# Designing a minibinder against a bacterial sigma factor

A protein surface that mixes aromatic and aliphatic side chains with exposed charges sets a binder two tasks: to exclude water from the nonpolar groups, and to leave the charged ones solvated or paired. The largely helical site considered here belongs to a sigma-70 family RNA polymerase sigma factor from Sphingobacteriaceae. All structures and binding outcomes described below are computed predictions, not measurements.

The target sequence, possibly one domain of the protein, is: MKTKLELAQLWNCALGGDVRAFGIIHDALYPSVYRSVLKLTKDEDVASDLVQDLFVRMWIKRSKIGDIDCVNQYFMVSAKSIVFNHLKKMSVFTVSLHETSSTLCDPSPEKEMIERETDLLHIKNFKTALSNLPDRQREVLLMKYHLGYSYCEIEAKTGIRYQSIANHLYRATIKLKSDLGKVAKPGKYFTLA

The starting binder, 63 residues long with two helices, is: MKKKKKSKKEDEFDFYLYLLIQTFKLFEIFEKKSSKSEKAQKIFQKLIKRIRYLIRKIIKILE

Each design is made from the current lead and compared with it, beginning with this starting binder. Substitutions are always in the binder, and target residues are identified as such.

Design 1. Leu17→Ile + Phe24→Leu + Glu31→Ser + Arg56→Ala scores below the starting binder. Originally, Leu17 rests against target Tyr145, Phe24 covers target Phe126, Lys127 and Leu130, and Glu31 pairs with that same lysine, while Arg56 only grazes the surface. The variant cannot be placed reliably on the target. Removing both an aromatic ring and a charge beside target Lys127 is a plausible cost, though no substitution is tested alone.

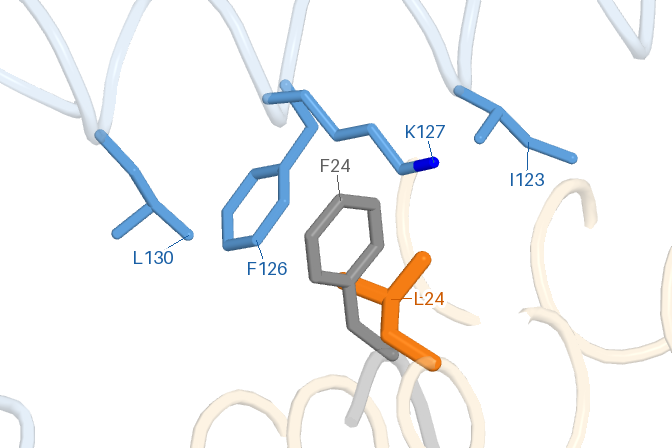
Phe24→Leu, with the old side chain in gray, the new one in orange, and target Ile123, Phe126, Lys127 and Leu130 in blue. Here and below, any dashes link polar atoms that lie close in one sampled model; the text follows the consensus of the predictions, so the two can differ.

Design 2. Phe13→His + Phe15→Tyr + Gln22→Tyr + Arg52→Glu is strongly disfavored by the calculation. In the current lead, Phe13 lies against target Thr173 and Lys177, and Phe15 sits among target Phe22, Phe55, Val56 and Trp59. Gln22 hydrogen-bonds to the backbone of target His146, and Arg52 forms a salt bridge with target Asp119. No dependable complex emerges, but more polar rings and a reversed charge could each be unfavorable.

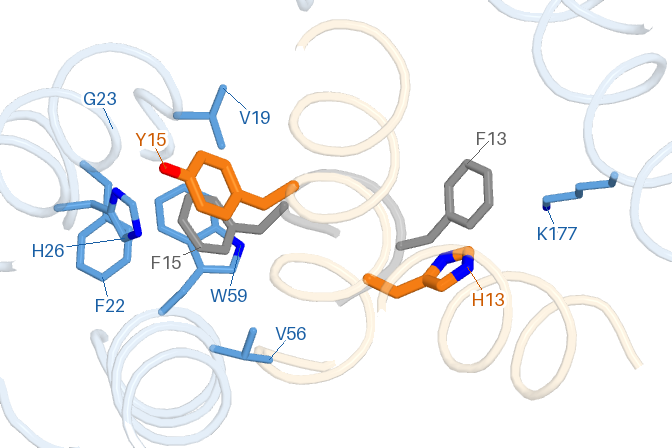
Phe15→Tyr and Phe13→His, overlaid on the earlier design's pose, with target Phe22, Val56, Trp59 and Lys177.

Design 3. Asp14→Pro + Phe27→Met comes out behind in the prediction. Asp14 had supplied a hydrogen bond to target Tyr145, and Phe27 a nonpolar contact with target Ile123. The new arrangement is uncertain. Proline lacks both a hydrogen-bonding side chain and the backbone NH that helices use, so it may disturb the first helix as well as the interface.

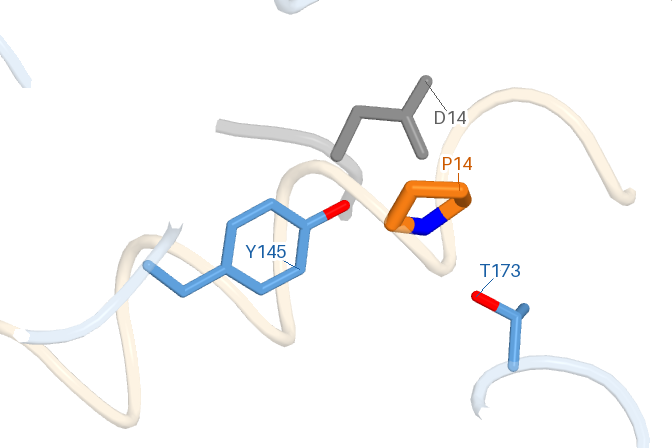
Asp14→Pro beside target Tyr145 and Thr173.

Design 4. Phe13→Gln + Leu17→Phe + Ile58→Met + Glu63→Leu scores far below the current lead. Ile58 only brushes target Leu180 and Glu63 has no steady partner, which directs suspicion toward the first helix. Glutamine removes the ring from target Thr173 and Lys177, and phenylalanine may crowd target Tyr145. Without a reliable model of the variant, these explanations remain tentative.

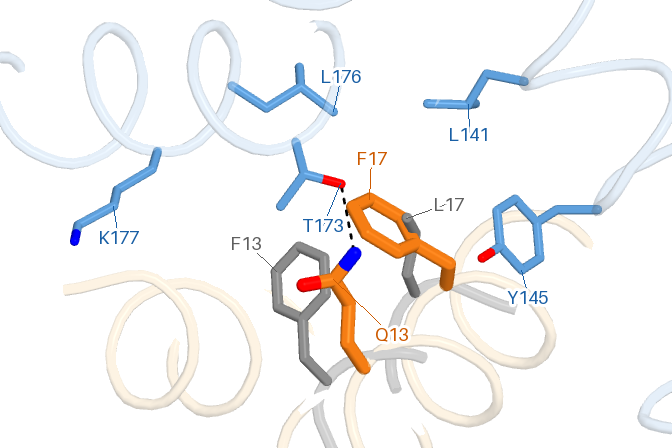
Leu17→Phe and Phe13→Gln near target Tyr145, Thr173, Leu176 and Lys177.

Design 5. Arg56→Glu + Lys57→Arg + Ile59→Ser + Leu62→Val is favored by the calculation and becomes the current lead. Ser59 settles against target Ala184, Val62 keeps the contact with target Lys177, and the unchanged Ile58 now engages target Leu180. Position 57, however, loses its salt bridge to target Asp53. Smaller side chains may let the end of the second helix sit closer, outweighing that loss.

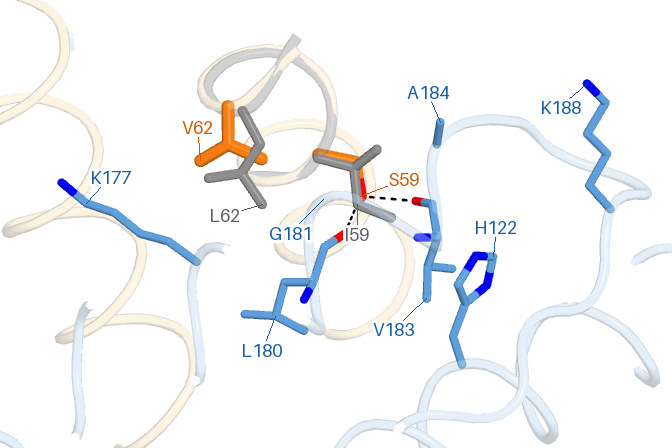
Ile59→Ser and Leu62→Val with target Lys177, Leu180 and Ala184.

Design 6. Phe15→Trp + Ile48→Asn falls far behind in the prediction. Trp15 retains the phenylalanine's neighbors and adds target Gly23, while Asn48 still meets target Asp119 and Ile123. The losses appear elsewhere: Leu19 leaves target His26, Lys49 loses its salt bridge to target Asp45, and Tyr53 parts from target Asp49. The larger ring may shift the binder, or the polar asparagine may suit its nonpolar neighbor poorly.

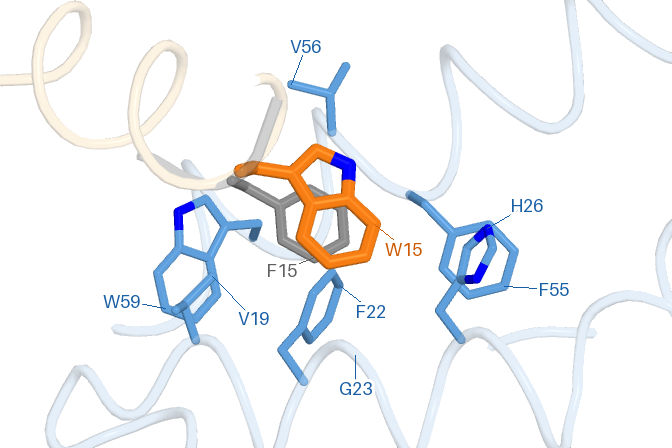
Phe15→Trp among target Phe22, Gly23, His26, Phe55, Val56 and Trp59.

Design 7. Gln22→Asn + Lys25→Ile scores about level with the current lead and is not carried forward. Gln22 hydrogen-bonds to the backbone of target Tyr145 and His146, and the shorter Asn22 still bonds to both residues. Ile25 leans on target His146 as lysine did. Meanwhile, binder Glu28 replaces Glu31 as the partner of target Lys127. These near-equivalent exchanges may explain the neutral result.

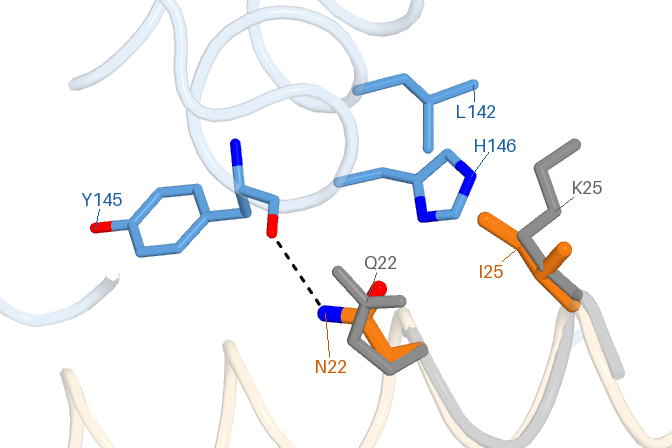
Gln22→Asn and Lys25→Ile beside target Leu142, Tyr145 and His146.

Design 8. With Gln45→Phe + Arg52→Glu + Tyr53→Lys + Glu63→Asn, the binder scores far below the current lead. Positions 45 and 63 make little or no contact beforehand, whereas Tyr53 touches target Asp49 and Gln52, and Arg52 pairs with target Asp119. The new complex is poorly defined. As in design 2, glutamate at 52 would face another carboxylate, making repulsion a likely contributor.

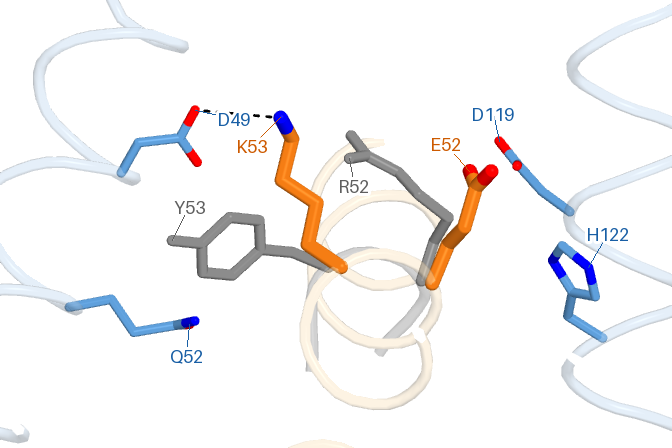
Arg52→Glu and Tyr53→Lys with target Asp49, Gln52, Asp119 and His122.

Design 9. Ile21→Tyr + Lys25→Tyr + Tyr53→His + Leu54→Phe is heavily disfavored by the calculation. Ile21 normally fits among target Leu141, Tyr145 and His146, with Lys25 against the same histidine, while Tyr53 and the more peripheral Leu54 lie by target Gln52. Two tyrosines a helical turn apart may be too bulky here, although the variant's placement is too uncertain to confirm crowding.

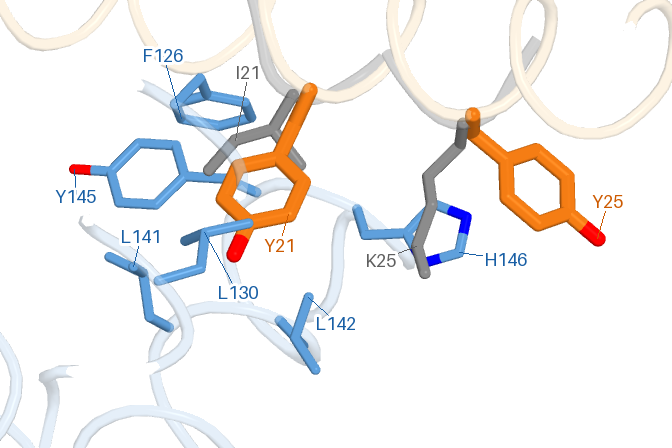
Ile21→Tyr and Lys25→Tyr near target Leu141, Leu142, Tyr145 and His146.

Design 10. Tyr18→Asp + Lys49→Tyr + Ile55→Asp + Val62→His comes out far behind in the prediction. In the current lead, Tyr18 covers target Val19, Gly23 and Tyr145, Lys49 pairs with target Asp45, Ile55 meets target His122, and Val62 meets target Lys177. No trustworthy new contacts can be read. Carboxylates are costly to strip of water, so placing two at packing positions while removing a salt bridge is probably unfavorable.

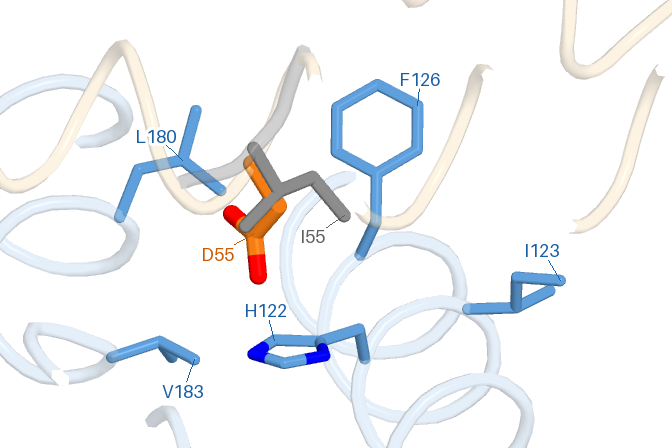
Ile55→Asp, overlaid on the earlier design's pose, with target His122, Phe126 and Leu180.

Design 11. Ile48→Ala + Tyr53→Lys scores above the current lead and replaces it. Lys53 forms a salt bridge with target Asp49, where tyrosine had only packed. Ala48 largely withdraws from target Asp119 and Ile123, and binder Arg52 gains contact with target Thr118. The new charge pair offers a reasonable explanation, though alanine may also help. Tyr53→Lys was also part of design 8, which shows why a group's result cannot be assigned to each member.

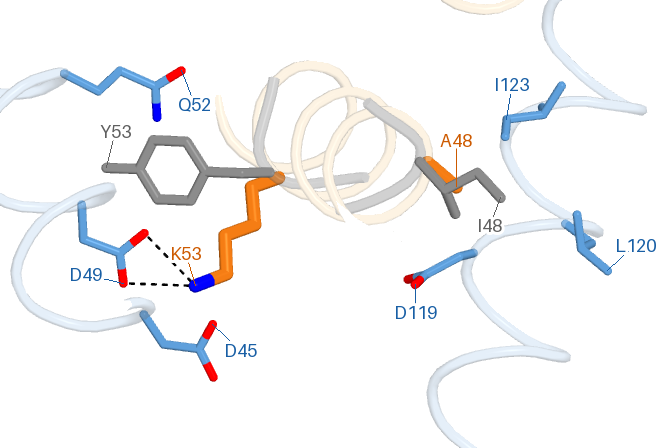
Tyr53→Lys and Ile48→Ala beside target Asp49, Asp119 and Ile123.

Design 12. Phe15→Ala + Ile21→Leu is disfavored by a wide margin. Phe15 reaches target Phe22, His26, Phe55, Val56 and Trp59, but alanine reaches only the tryptophan. Leu21 exchanges target Leu141 for target Phe126 and Leu142, and binder Phe24 loses target Leu130. The vacated hydrophobic pocket seems the larger cost, although repacking around position 21 may add to it.

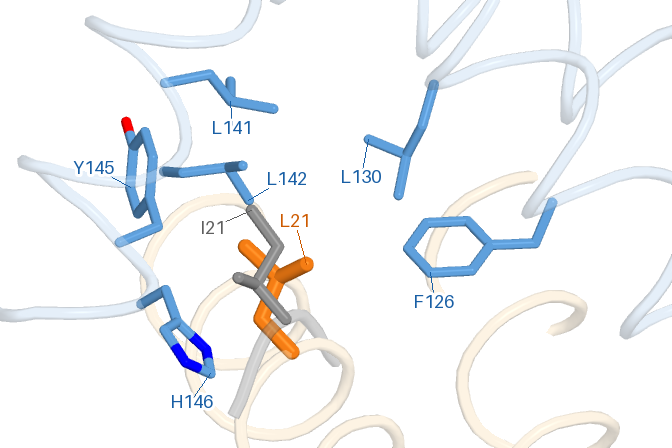
Ile21→Leu among target Phe126, Leu141, Leu142, Tyr145 and His146.

Design 13. Asp14→Ala + Tyr18→Phe scores below the current lead. Ala14 cannot maintain the hydrogen bond to target Tyr145. Phe18 stays against target Gly23 and Tyr145 but no longer reaches target Val19 and Arg20. Both substitutions remove oxygen-bearing groups and shorten the side chain, and either loss could account for the decline.

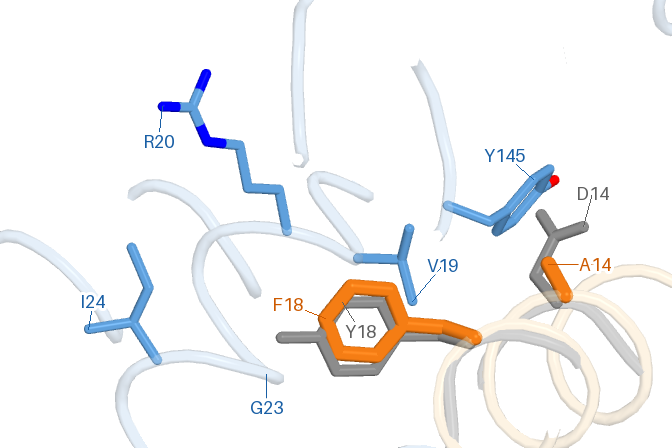
Tyr18→Phe and Asp14→Ala with target Val19, Arg20, Gly23 and Tyr145.

Design 14. For Phe13→Gln + Leu20→Met, the prediction puts the binder far behind. The substitutions alter the contact of Phe13 with target Thr173 and Lys177 and that of Leu20 with target Phe126, and the variant finds no well-defined position. Glutamine at 13 also accompanies the large drop in design 4, suggesting that the ring matters, but the flexible methionine may share responsibility.

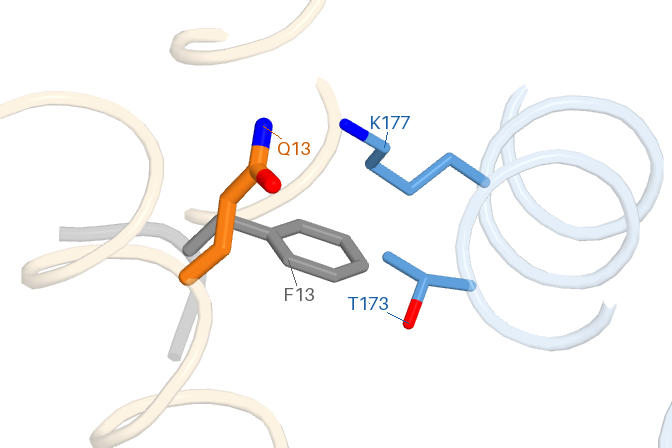
Phe13→Gln beside target Thr173 and Lys177.

Design 15. Leu17→Lys + Leu20→Val is strongly disfavored by the calculation. The two leucines lie against the rings of target Tyr145 and Phe126, respectively. Their replacements give no reliable complex to inspect. Lysine would introduce charge into largely nonpolar surroundings, while valine is shorter and less suited to a helix, so both may impair packing.

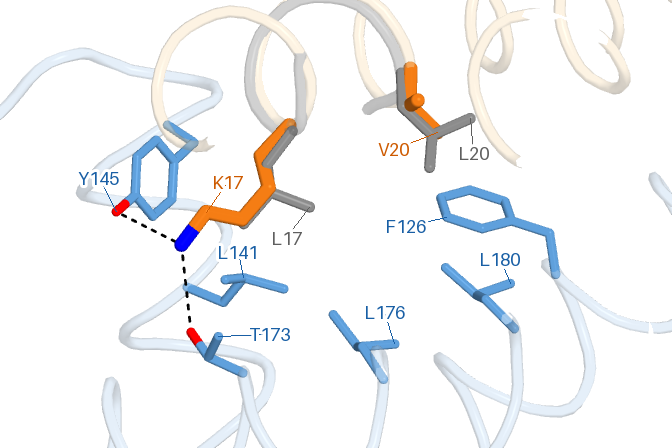
Leu17→Lys and Leu20→Val near target Phe126, Tyr145 and Leu176.

Design 16. Lys8→Asp + Asp14→Glu comes out ahead in the prediction and becomes the current lead. Asp8 touches target Ile60 just as lysine did. Glu14, longer by one methylene group, preserves the hydrogen bond to target Tyr145 and adds packing against that residue and target Val19. Binder Arg57 also gains a salt bridge to target Asp49. The extra reach at 14 may explain the gain, though the charge reversal at 8 cannot be separated from it.

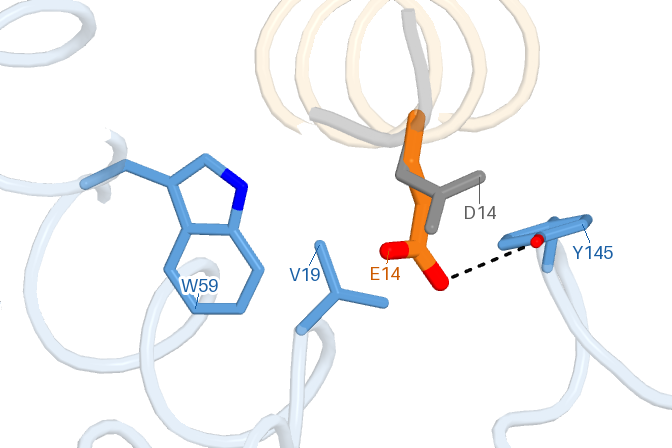
Asp14→Glu with target Val19, Trp59 and Tyr145.

Design 16 is the best overall, scoring far above the starting binder with a confidently predicted interface. It accumulates the substitutions of designs 5, 11 and 16: Lys8→Asp + Asp14→Glu + Ile48→Ala + Tyr53→Lys + Arg56→Glu + Lys57→Arg + Ile59→Ser + Leu62→Val.

Its sequence is: MKKKKKSDKEDEFEFYLYLLIQTFKLFEIFEKKSSKSEKAQKIFQKLAKRIRKLIERISKIVE

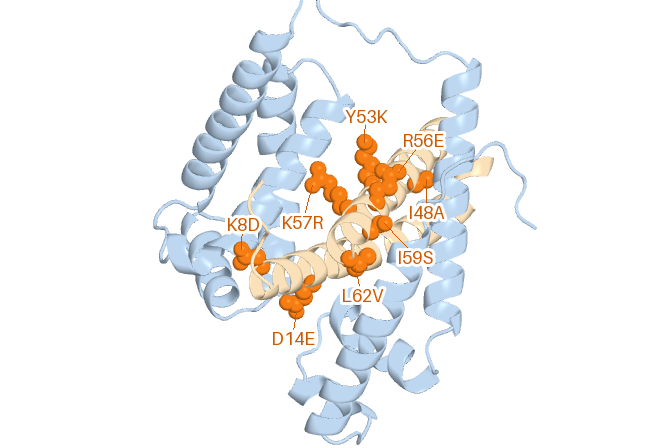
The final complex, with the target in pale blue, the binder in pale orange, and side chains that differ from the start as orange spheres.

Because substitutions come in groups, the preferences of single positions are inferred. On the binder's first helix, the predictions favor a closely fitted hydrophobic face, with aromatic rings at Phe13, Phe15, Tyr18 and Phe24 and aliphatic chains at Leu17, Leu20 and Ile21. Glutamate at 14 and an amide at 22 supply hydrogen bonds around target Tyr145 and His146. On the second helix, they favor positive charges at 49, 52, 53 and 57, facing target Asp45, Asp49, Asp53 and Asp119. Binder Ile55 and Ile58 cover target Leu180, and smaller side chains are accommodated at 48, 59 and 62.

The predictions disfavor designs that enlarge or shrink Phe15, replace Phe13 with a polar residue, crowd position 21, or remove the hydrogen bond at 14. They also weigh against charges at the packing positions 17, 18 and 55, and against an acid at 52 opposite target Asp119.